Fitting a minibinder to ribosomal protein eS1

The starting design is a 65-residue minibinder that lays its first and third helices against its target, the small ribosomal subunit protein eS1.

Target sequence: MAKRPIKVKEKWKGKEWYQILAPKTFNNMVIGETPSLDPKIIAGRVVETSLMELTGDTQKYYMKLYFKISDLDGSKAMTKYFGHTCTRDYIARIVQIRTTRVDTNNILLMKDAKMRLKSIIICNRNVSNLVKKAVRKAAVDMIKEKISPMTTDEFIKAMIAGKLQIEIRKALNKVYPIRFFEIRKTEVIKN

Starting design: SSPVDLLFNGIIQYGQVYKTAKKGDFEGARKVLEWFREFAEEYKDDEHLRKEAEYFVRLVEKLLQ

Folding the sequences together gives this model.
């Protein structure tokens, strides 16, 4: 008796399946599938994937990427970068005892988008509030200076290749010794 | 294309050949291995680019074992 396959068909009857593609910067990699009865409904949906899934690098388990469906081409849903986060447990692990955490929050007017960028800085030791303010100010200024002239594609490439984190950490070391610098969250606010 | 853009593209290519290697197709992985080896040699004077490329050489070598 093959009664159960019919239930699955009836549940999805009339819906079309769309392959969700990462942006061209990621070689249009398939990052998921979604059914829909109306293609207008799926535009604007945000899809989560992990950097580990995109790169096959198990050390990148902690970074979640978000892509917004922007256009349809046949059975394919095209996306644009919407943002990223780092997992809570990863952030908790980099905040160590006898160190000082400094957080920054920038709203950046980039070449092709407005983007919120949050970062975390780990100083090598416990530091005074004066040092914290100096490190925070320097980081906010460096982030604005380095990233505002970029497109979102340039930012994504430099972040995933690790260039931004190393350059900013090296520059911050001139202010105070930095153990770690991470871009912990981005969000595209407006095109 | 900048060296950072090239490294990024190599990282994405590794992700794609990782999936095909899981299915038993190693031709792409062999090509990506040589690409990262050449990249590491070309940019050996840039510590970050070289170390990242060498890291991915090790990742691809594991896939091929």
């Amino acid at each position: 008796m093959a009664k159960r396959p019919i239930k699955v068909k009836e549940k999805w009857k009339g819906k079309e399946w769309y392959q969700i593609l990462a942006p061209k910067t990621f070689n249009n990699m398939v990052i998921g599938e979604t059914p829909s009865l109306d293609p207008k409904i799926i535009a604007g949906r945000v899809v989560e994937t992990s950097l580990m899934e995109l790169t096959g690098d198990t050390q990148k388990y902690y970074m979640k990427l978000y892509f917004k469906i922007s256009d349809l081409d046949g059975s394919k849903a095209m996306t644009k970068y919407f943002g990223h986060t780092c997992t809570r447990d990863y952030i908790a692990r980099i905040v160590q005892i006898r160190t000082t955490r400094v957080d920054t929050n920038n709203i950046l007017l980039m070449k092709d988008a407005k983007m919120r960028l949050k970062s975390i800085i780990i100083c090598n030791r416990n530091v005074s509030n004066l040092v914290k303010k100096a490190v925070r100010k320097a980081a906010v200024d460096m982030i604005k200076e380095k990233i505002s002239p970029m497109t979102t594609d340039e930012f994504i490439k430099a972040m995933i290749a690790g260039k931004l984190q190393i350059e900013i950490r090296k520059a911050l070391n001139k202010v105070y010794p930095i153990r770690f610098f991470e871009i912990r969250k981005t969000e595209v606010i407006k095109n | 294309s900048s060296p950072v853009d090239l490294l990024f593209n190599g990282i994405i290519q590794y992700g794609q050949v990782y999936k095909t290697a899981k299915k038993g197709d190693f031709e792409g992985a062999r090509k990506v291995l040589e690409w990262f080896r050449e990249f590491a040699e070309e940019y050996k004077d840039d510590e970050h680019l070289r170390k990242e490329a060498e890291y991915f050489v090790r990742l691809v070598e594991k896939l091929l074992q």

On helix 1, V4, L7 and F8 meet the target between K157 and K163, with F8 also reaching its T25 and F26. Farther along, I12 and Q16 lie against the target's loop around N27, while I11, Y14 and Y18 cover its T55 and G56. Helix 3 places H48 by the target's A161, and Y55 and L59 by its D57.

All structures and changes in binding here come from computation, not measurement. Each design makes replacements in the running best, initially the starting design.

What happens with G15Y and H48A? Predicted binding is far weaker. G15 had only grazed the target's L54 to G56, while H48 hydrogen-bonded to its A161 backbone. Tyrosine may crowd the first site and alanine cannot make that bond, but the design cannot be placed reliably enough to tell which matters.

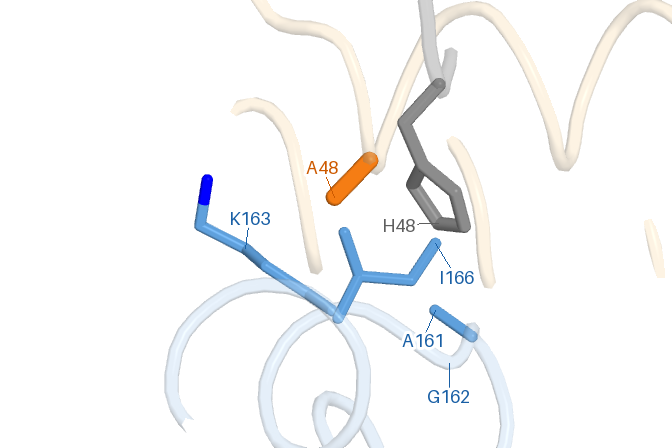
H48A near target A161, G162 and I166, with the old side chain gray, the new one orange and target residues blue. These views use one predicted model apiece and draw its polar contacts as dashes; a bond that most other predictions lack is treated as absent in the text.

How about V4E with H48F? This pair is predicted to be very damaging, and its position on the target is uncertain. V4 had rested against the target's A158 and K163, where a charge may be a poor substitute for a nonpolar contact. Phenylalanine also removes histidine's hydrogen bond, so the cause is open.

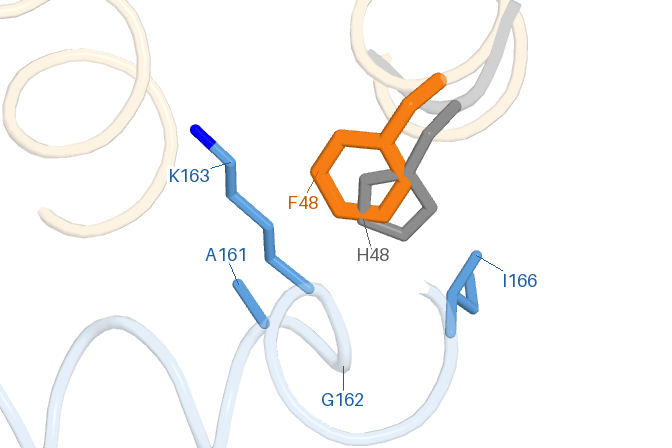
H48F beside target A161, G162, K163 and I166.

What do D5Q and I12E do? Predicted affinity decreases sharply, and no dependable arrangement emerges. D5 had hardly reached the target's K157, whereas I12 sat against its F26 and N27. Putting a carboxylate next to that aromatic ring is the likelier problem.

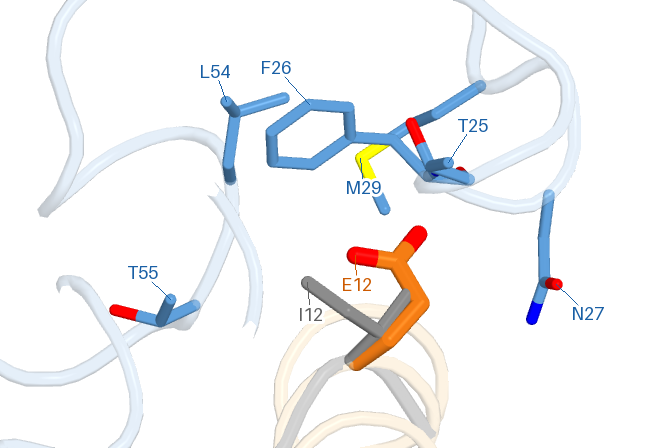
I12E, laid onto the earlier pose, near target F26 and N27.

And if H48F is paired with Y55K? Predicted binding is about unchanged, so neither is kept. F48 gives up the backbone hydrogen bond but lies along the target's A161 to K163 and I166. K55 trades tyrosine's hydrogen bonds and packing with the target's D57 and Q59 for a salt bridge to D57, close to the positive target residue K60. Gains and losses may cancel.

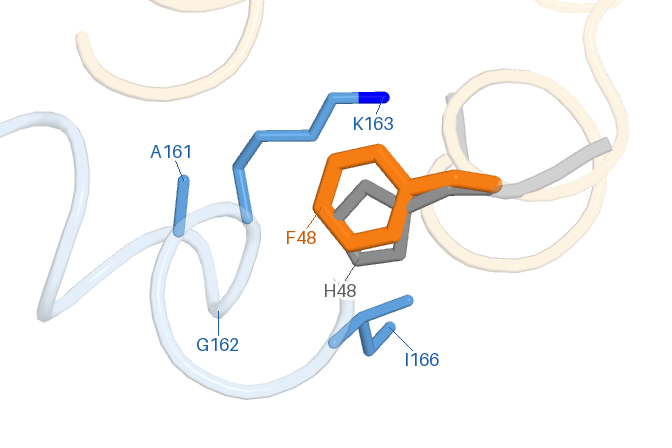
H48F with target residues A161 to K163 and I166.

What follows from F8L and G15V? They are predicted to impair binding severely, leaving no trustworthy model of the complex. F8 had spanned the target's T25, F26, K157 and I160, a space leucine may underfill. Valine, like tyrosine earlier, also adds bulk where G15 passes the target's T55.

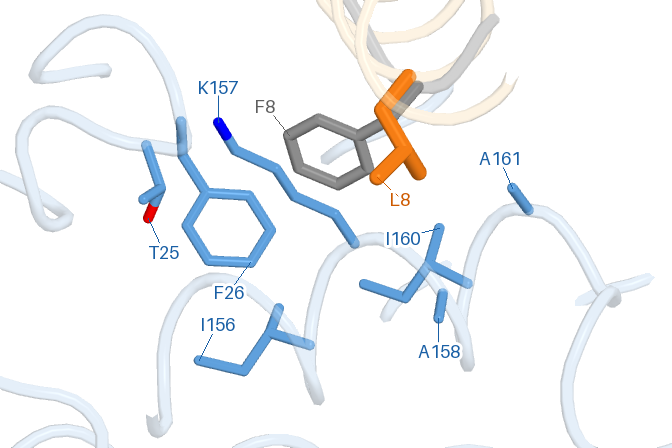
F8L, laid onto the earlier pose, among target T25, F26, K157 and I160.

How does a design with Y18N and H48S fare? Its predicted binding is much weaker. Y18 had covered the target's G56, and H48 its G162 and I166. Exchanging both rings for small polar groups plausibly strips away packing, although the new contacts cannot be modelled with confidence.

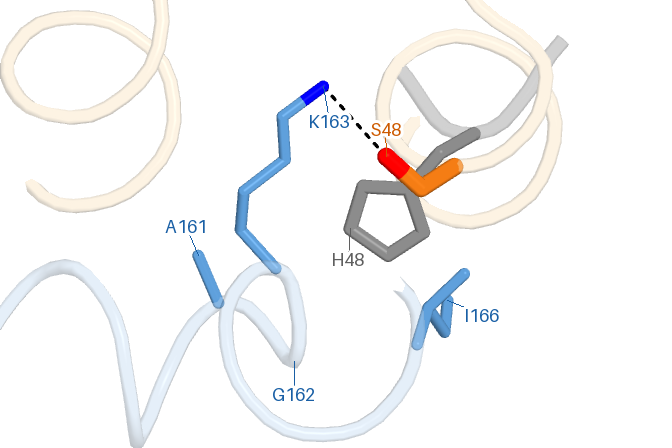
H48S next to target A161, G162 and I166.

What about D5P with F8K? Predicted affinity falls steeply, and the binder has no convincing placement. Lysine would bring a charge into the largely nonpolar site F8 occupied, beside the target's own K157. Proline could also disturb the start of helix 1.

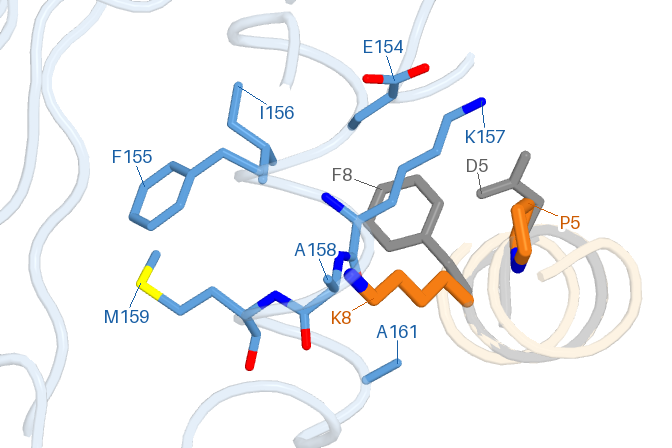
F8K and D5P, laid onto the earlier pose, near target K157, A158 and A161.

Do E52H and L59M change anything? They are predicted to impair binding. H52 touches the target's A161 and hydrogen-bonds to its backbone, where glutamate made little contact. M59, however, loses most of leucine's contact with the target's D57, which may outweigh the new bond.

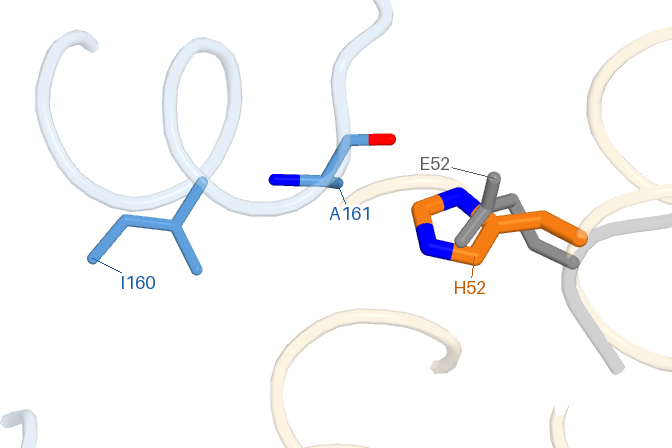
E52H beside target I160 and A161.

What comes of Q13N with H48F? Predicted affinity increases, and this design becomes the running best. Q13 only brushed the target's N27, but the shorter N13 hydrogen-bonds to it, and the binder's Q16 settles against it too. F48 exchanges its bond to the target's A161 for contact with K163, keeping G162 and I166, while the binder's L7 leaves A161. A better amide fit at N27 is a plausible reason, though neither replacement is tested alone.

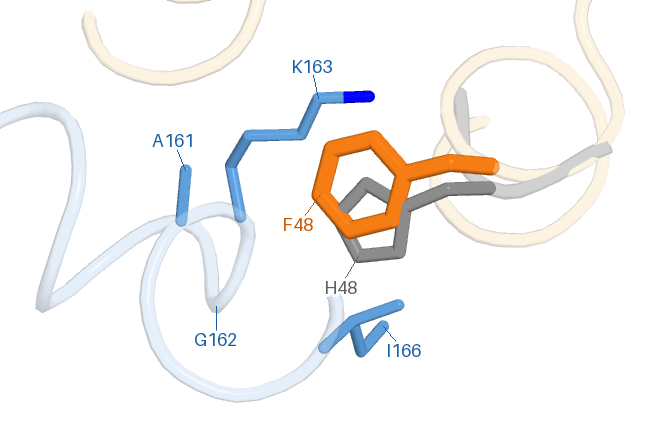
H48F alongside target G162, K163 and I166.

Where do Q16S and L59K lead? Predicted binding is weaker. Serine seems too short to keep Q16's contacts with the target's N27 and M29, and the binder's I12 and N13 also let go of N27. A salt bridge from K59 to the target's D57 and a backbone bond from G15 to its T55 apparently do not compensate.

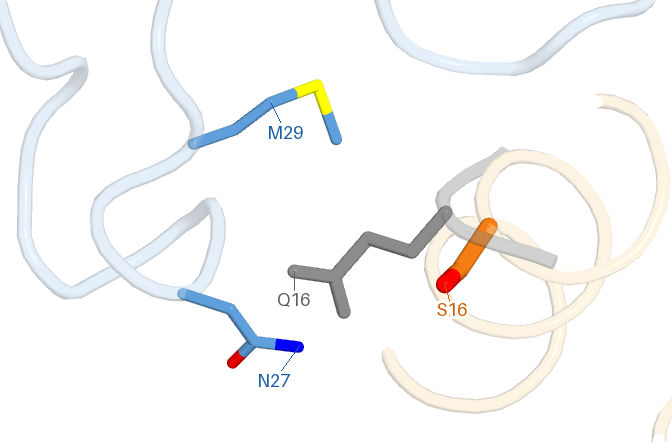
Q16S near target N27 and M29.

What is the effect of E52K and V60S? The pair is predicted to be advantageous, and both join the running best. The contacts do not explain why. Position 52 goes from skimming the target's A161 to sitting near the like charge of its K60, binder position 60 has no lasting contact before or after, and Y14 loses contact with the target's T55.

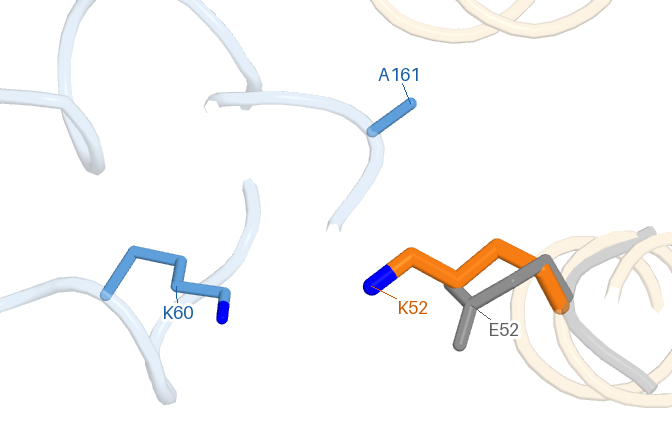
E52K with target K60 and A161.

How do F8Y and F48L compare? They are predicted to be highly damaging. Y8 gains a hydrogen bond to the target's T25 backbone but loses its F26, and L48 keeps only the target's I166 from phenylalanine's contacts. The binder's N13 also loses its bond to N27. Reduced packing at both sites may cost more than the added hydroxyl returns.

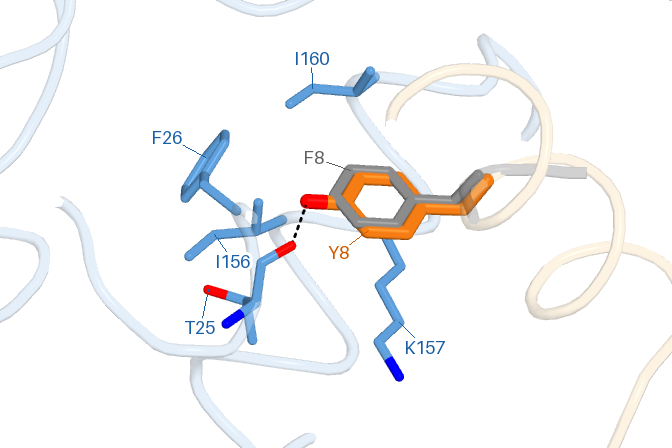
F8Y among target T25, F26, K157 and I160.

What if the replacements are F48M and L59Q? Predicted affinity decreases. Methionine still reaches the target's K163 and I166 but not G162, which a flat ring may cover better. The binder's new Q59 loses leucine's hold on the target's D57, so either change could be responsible.

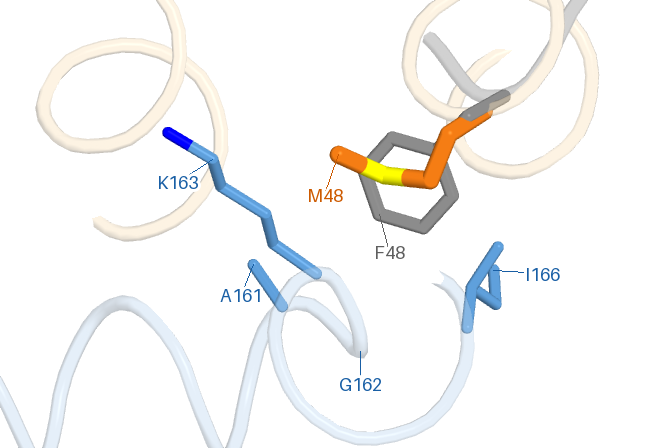
F48M beside target G162, K163 and I166.

Does A29V with Y55K make a difference? The pair is predicted to be tolerated, without clear gain, and is not carried forward. Position 29, on helix 2, stays out of the interface. K55 forms a salt bridge with the target's D57 and a hydrogen bond with its Q59, apparently standing in for tyrosine, while K52 gains a bond to the target's A161 backbone.

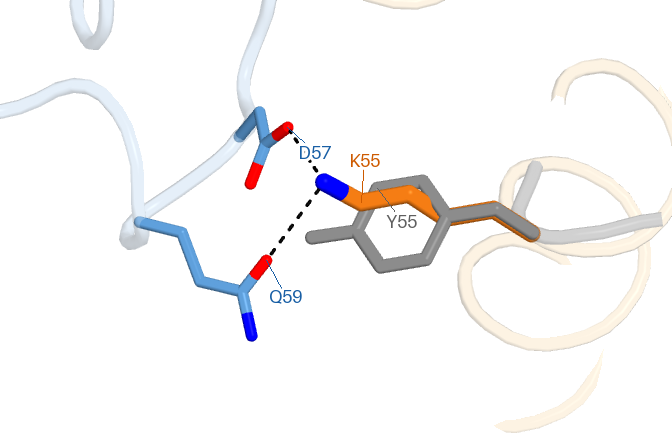
Y55K facing target D57 and Q59.

What happens when L6M, Y14H, K19R and T20A come together? They are predicted to improve binding, and all four enter the running best. H14 keeps tyrosine's contact with the target's G56 and adds a hydrogen bond to its T55 backbone, as does the backbone of the binder's G15. Where K19 made only glancing contact, the longer R19 lies on the target's M29 and bonds to its V30 backbone. Positions 6 and 20 make no consistent contact, so the new bonds are the likeliest explanation, though no replacement is isolated.

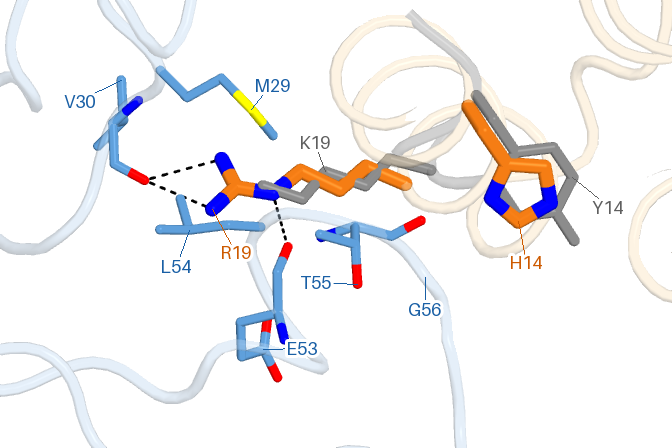
K19R and Y14H with target M29, V30, T55 and G56.

How about D5N and I12W? Predicted binding weakens. N5 gains a hydrogen bond to the target's K157, and W12 bonds to its F26 backbone and extends to M29, L54 and T55. Yet the binder's N13 and Q16 both lose their bonds to N27, and F8 slips off the target's T25. The large indole may make its contacts at its neighbours' expense.

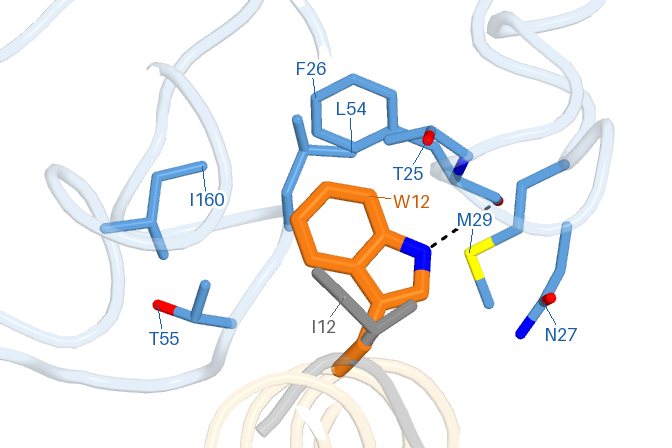
I12W among target F26, N27, M29, L54 and T55.

What do V4Y and F48D bring? Predicted affinity stays about level, and the running best stands. Y4 extends valine's contact with the target's K163 to A161 and I166. D48 retains only I166 from the ring's contacts but forms a salt bridge with the target's K170. Tyrosine may be covering surface that F48 vacates.

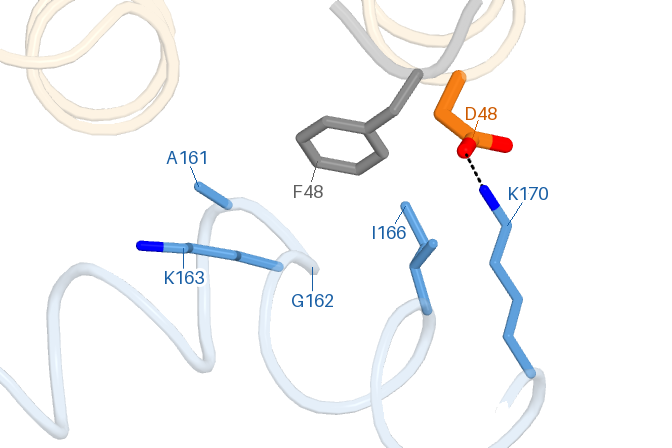
F48D near target K163, I166 and K170.

And R19P with Y55L? These are predicted to impair binding. Proline loses arginine's contacts with the target's M29 and V30 and may strain helix 1. Leucine cannot make tyrosine's hydrogen bonds to the target's D57 and Q59, and retains only a faint contact with D57.

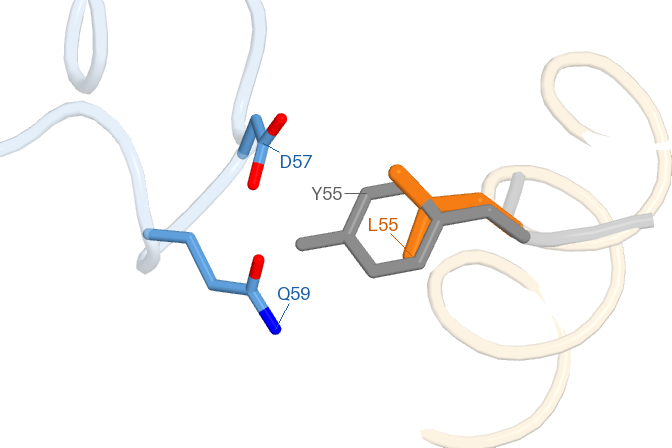
Y55L beside target D57 and Q59.

The best design overall carries L6M, Q13N, Y14H, K19R, T20A, H48F, E52K and V60S. Its predicted binding is far stronger than the starting design's, and its interface is modelled with confidence.

Final design: SSPVDMLFNGIINHGQVYRAAKKGDFEGARKVLEWFREFAEEYKDDEFLRKKAEYFVRLSEKLLQ

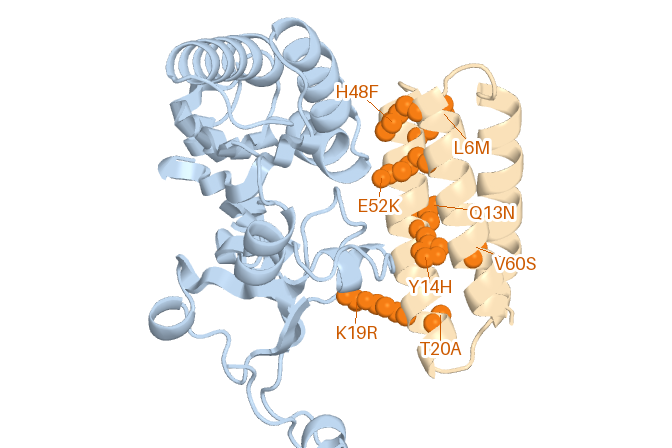
The final complex, with the target pale blue, the binder pale orange and side chains that differ from the start as orange spheres.

Against this target, the predictions favor a nonpolar core on helix 1 bordered by hydrogen bonds. Phenylalanine at 8 spans the target's T25, F26, K157 and I160, while isoleucines at 11 and 12 meet its T55 and F26. Amides at 13 and 16 hold the target's N27. Histidine at 14, glycine at 15 and arginine at 19 bond to the target's backbone, and tyrosine at 18 covers its G56.

On helix 3, they favor phenylalanine at 48 against the target's A161 to I166, though aspartate is tolerated alongside Y4. Position 55 suits a hydrogen-bond donor, tyrosine or lysine, facing the target's D57, with leucine at 59 beside it. K52 and S60 are favored as a pair for reasons the contacts leave unclear.

Because replacements came in groups, the warnings are inferences. The predictions argue against adding bulk at binder position 15, replacing F8, placing glutamate at 4 or 12, and putting proline in helix 1. They also disfavor new contacts that come at the cost of the hydrogen bonds to the target's N27.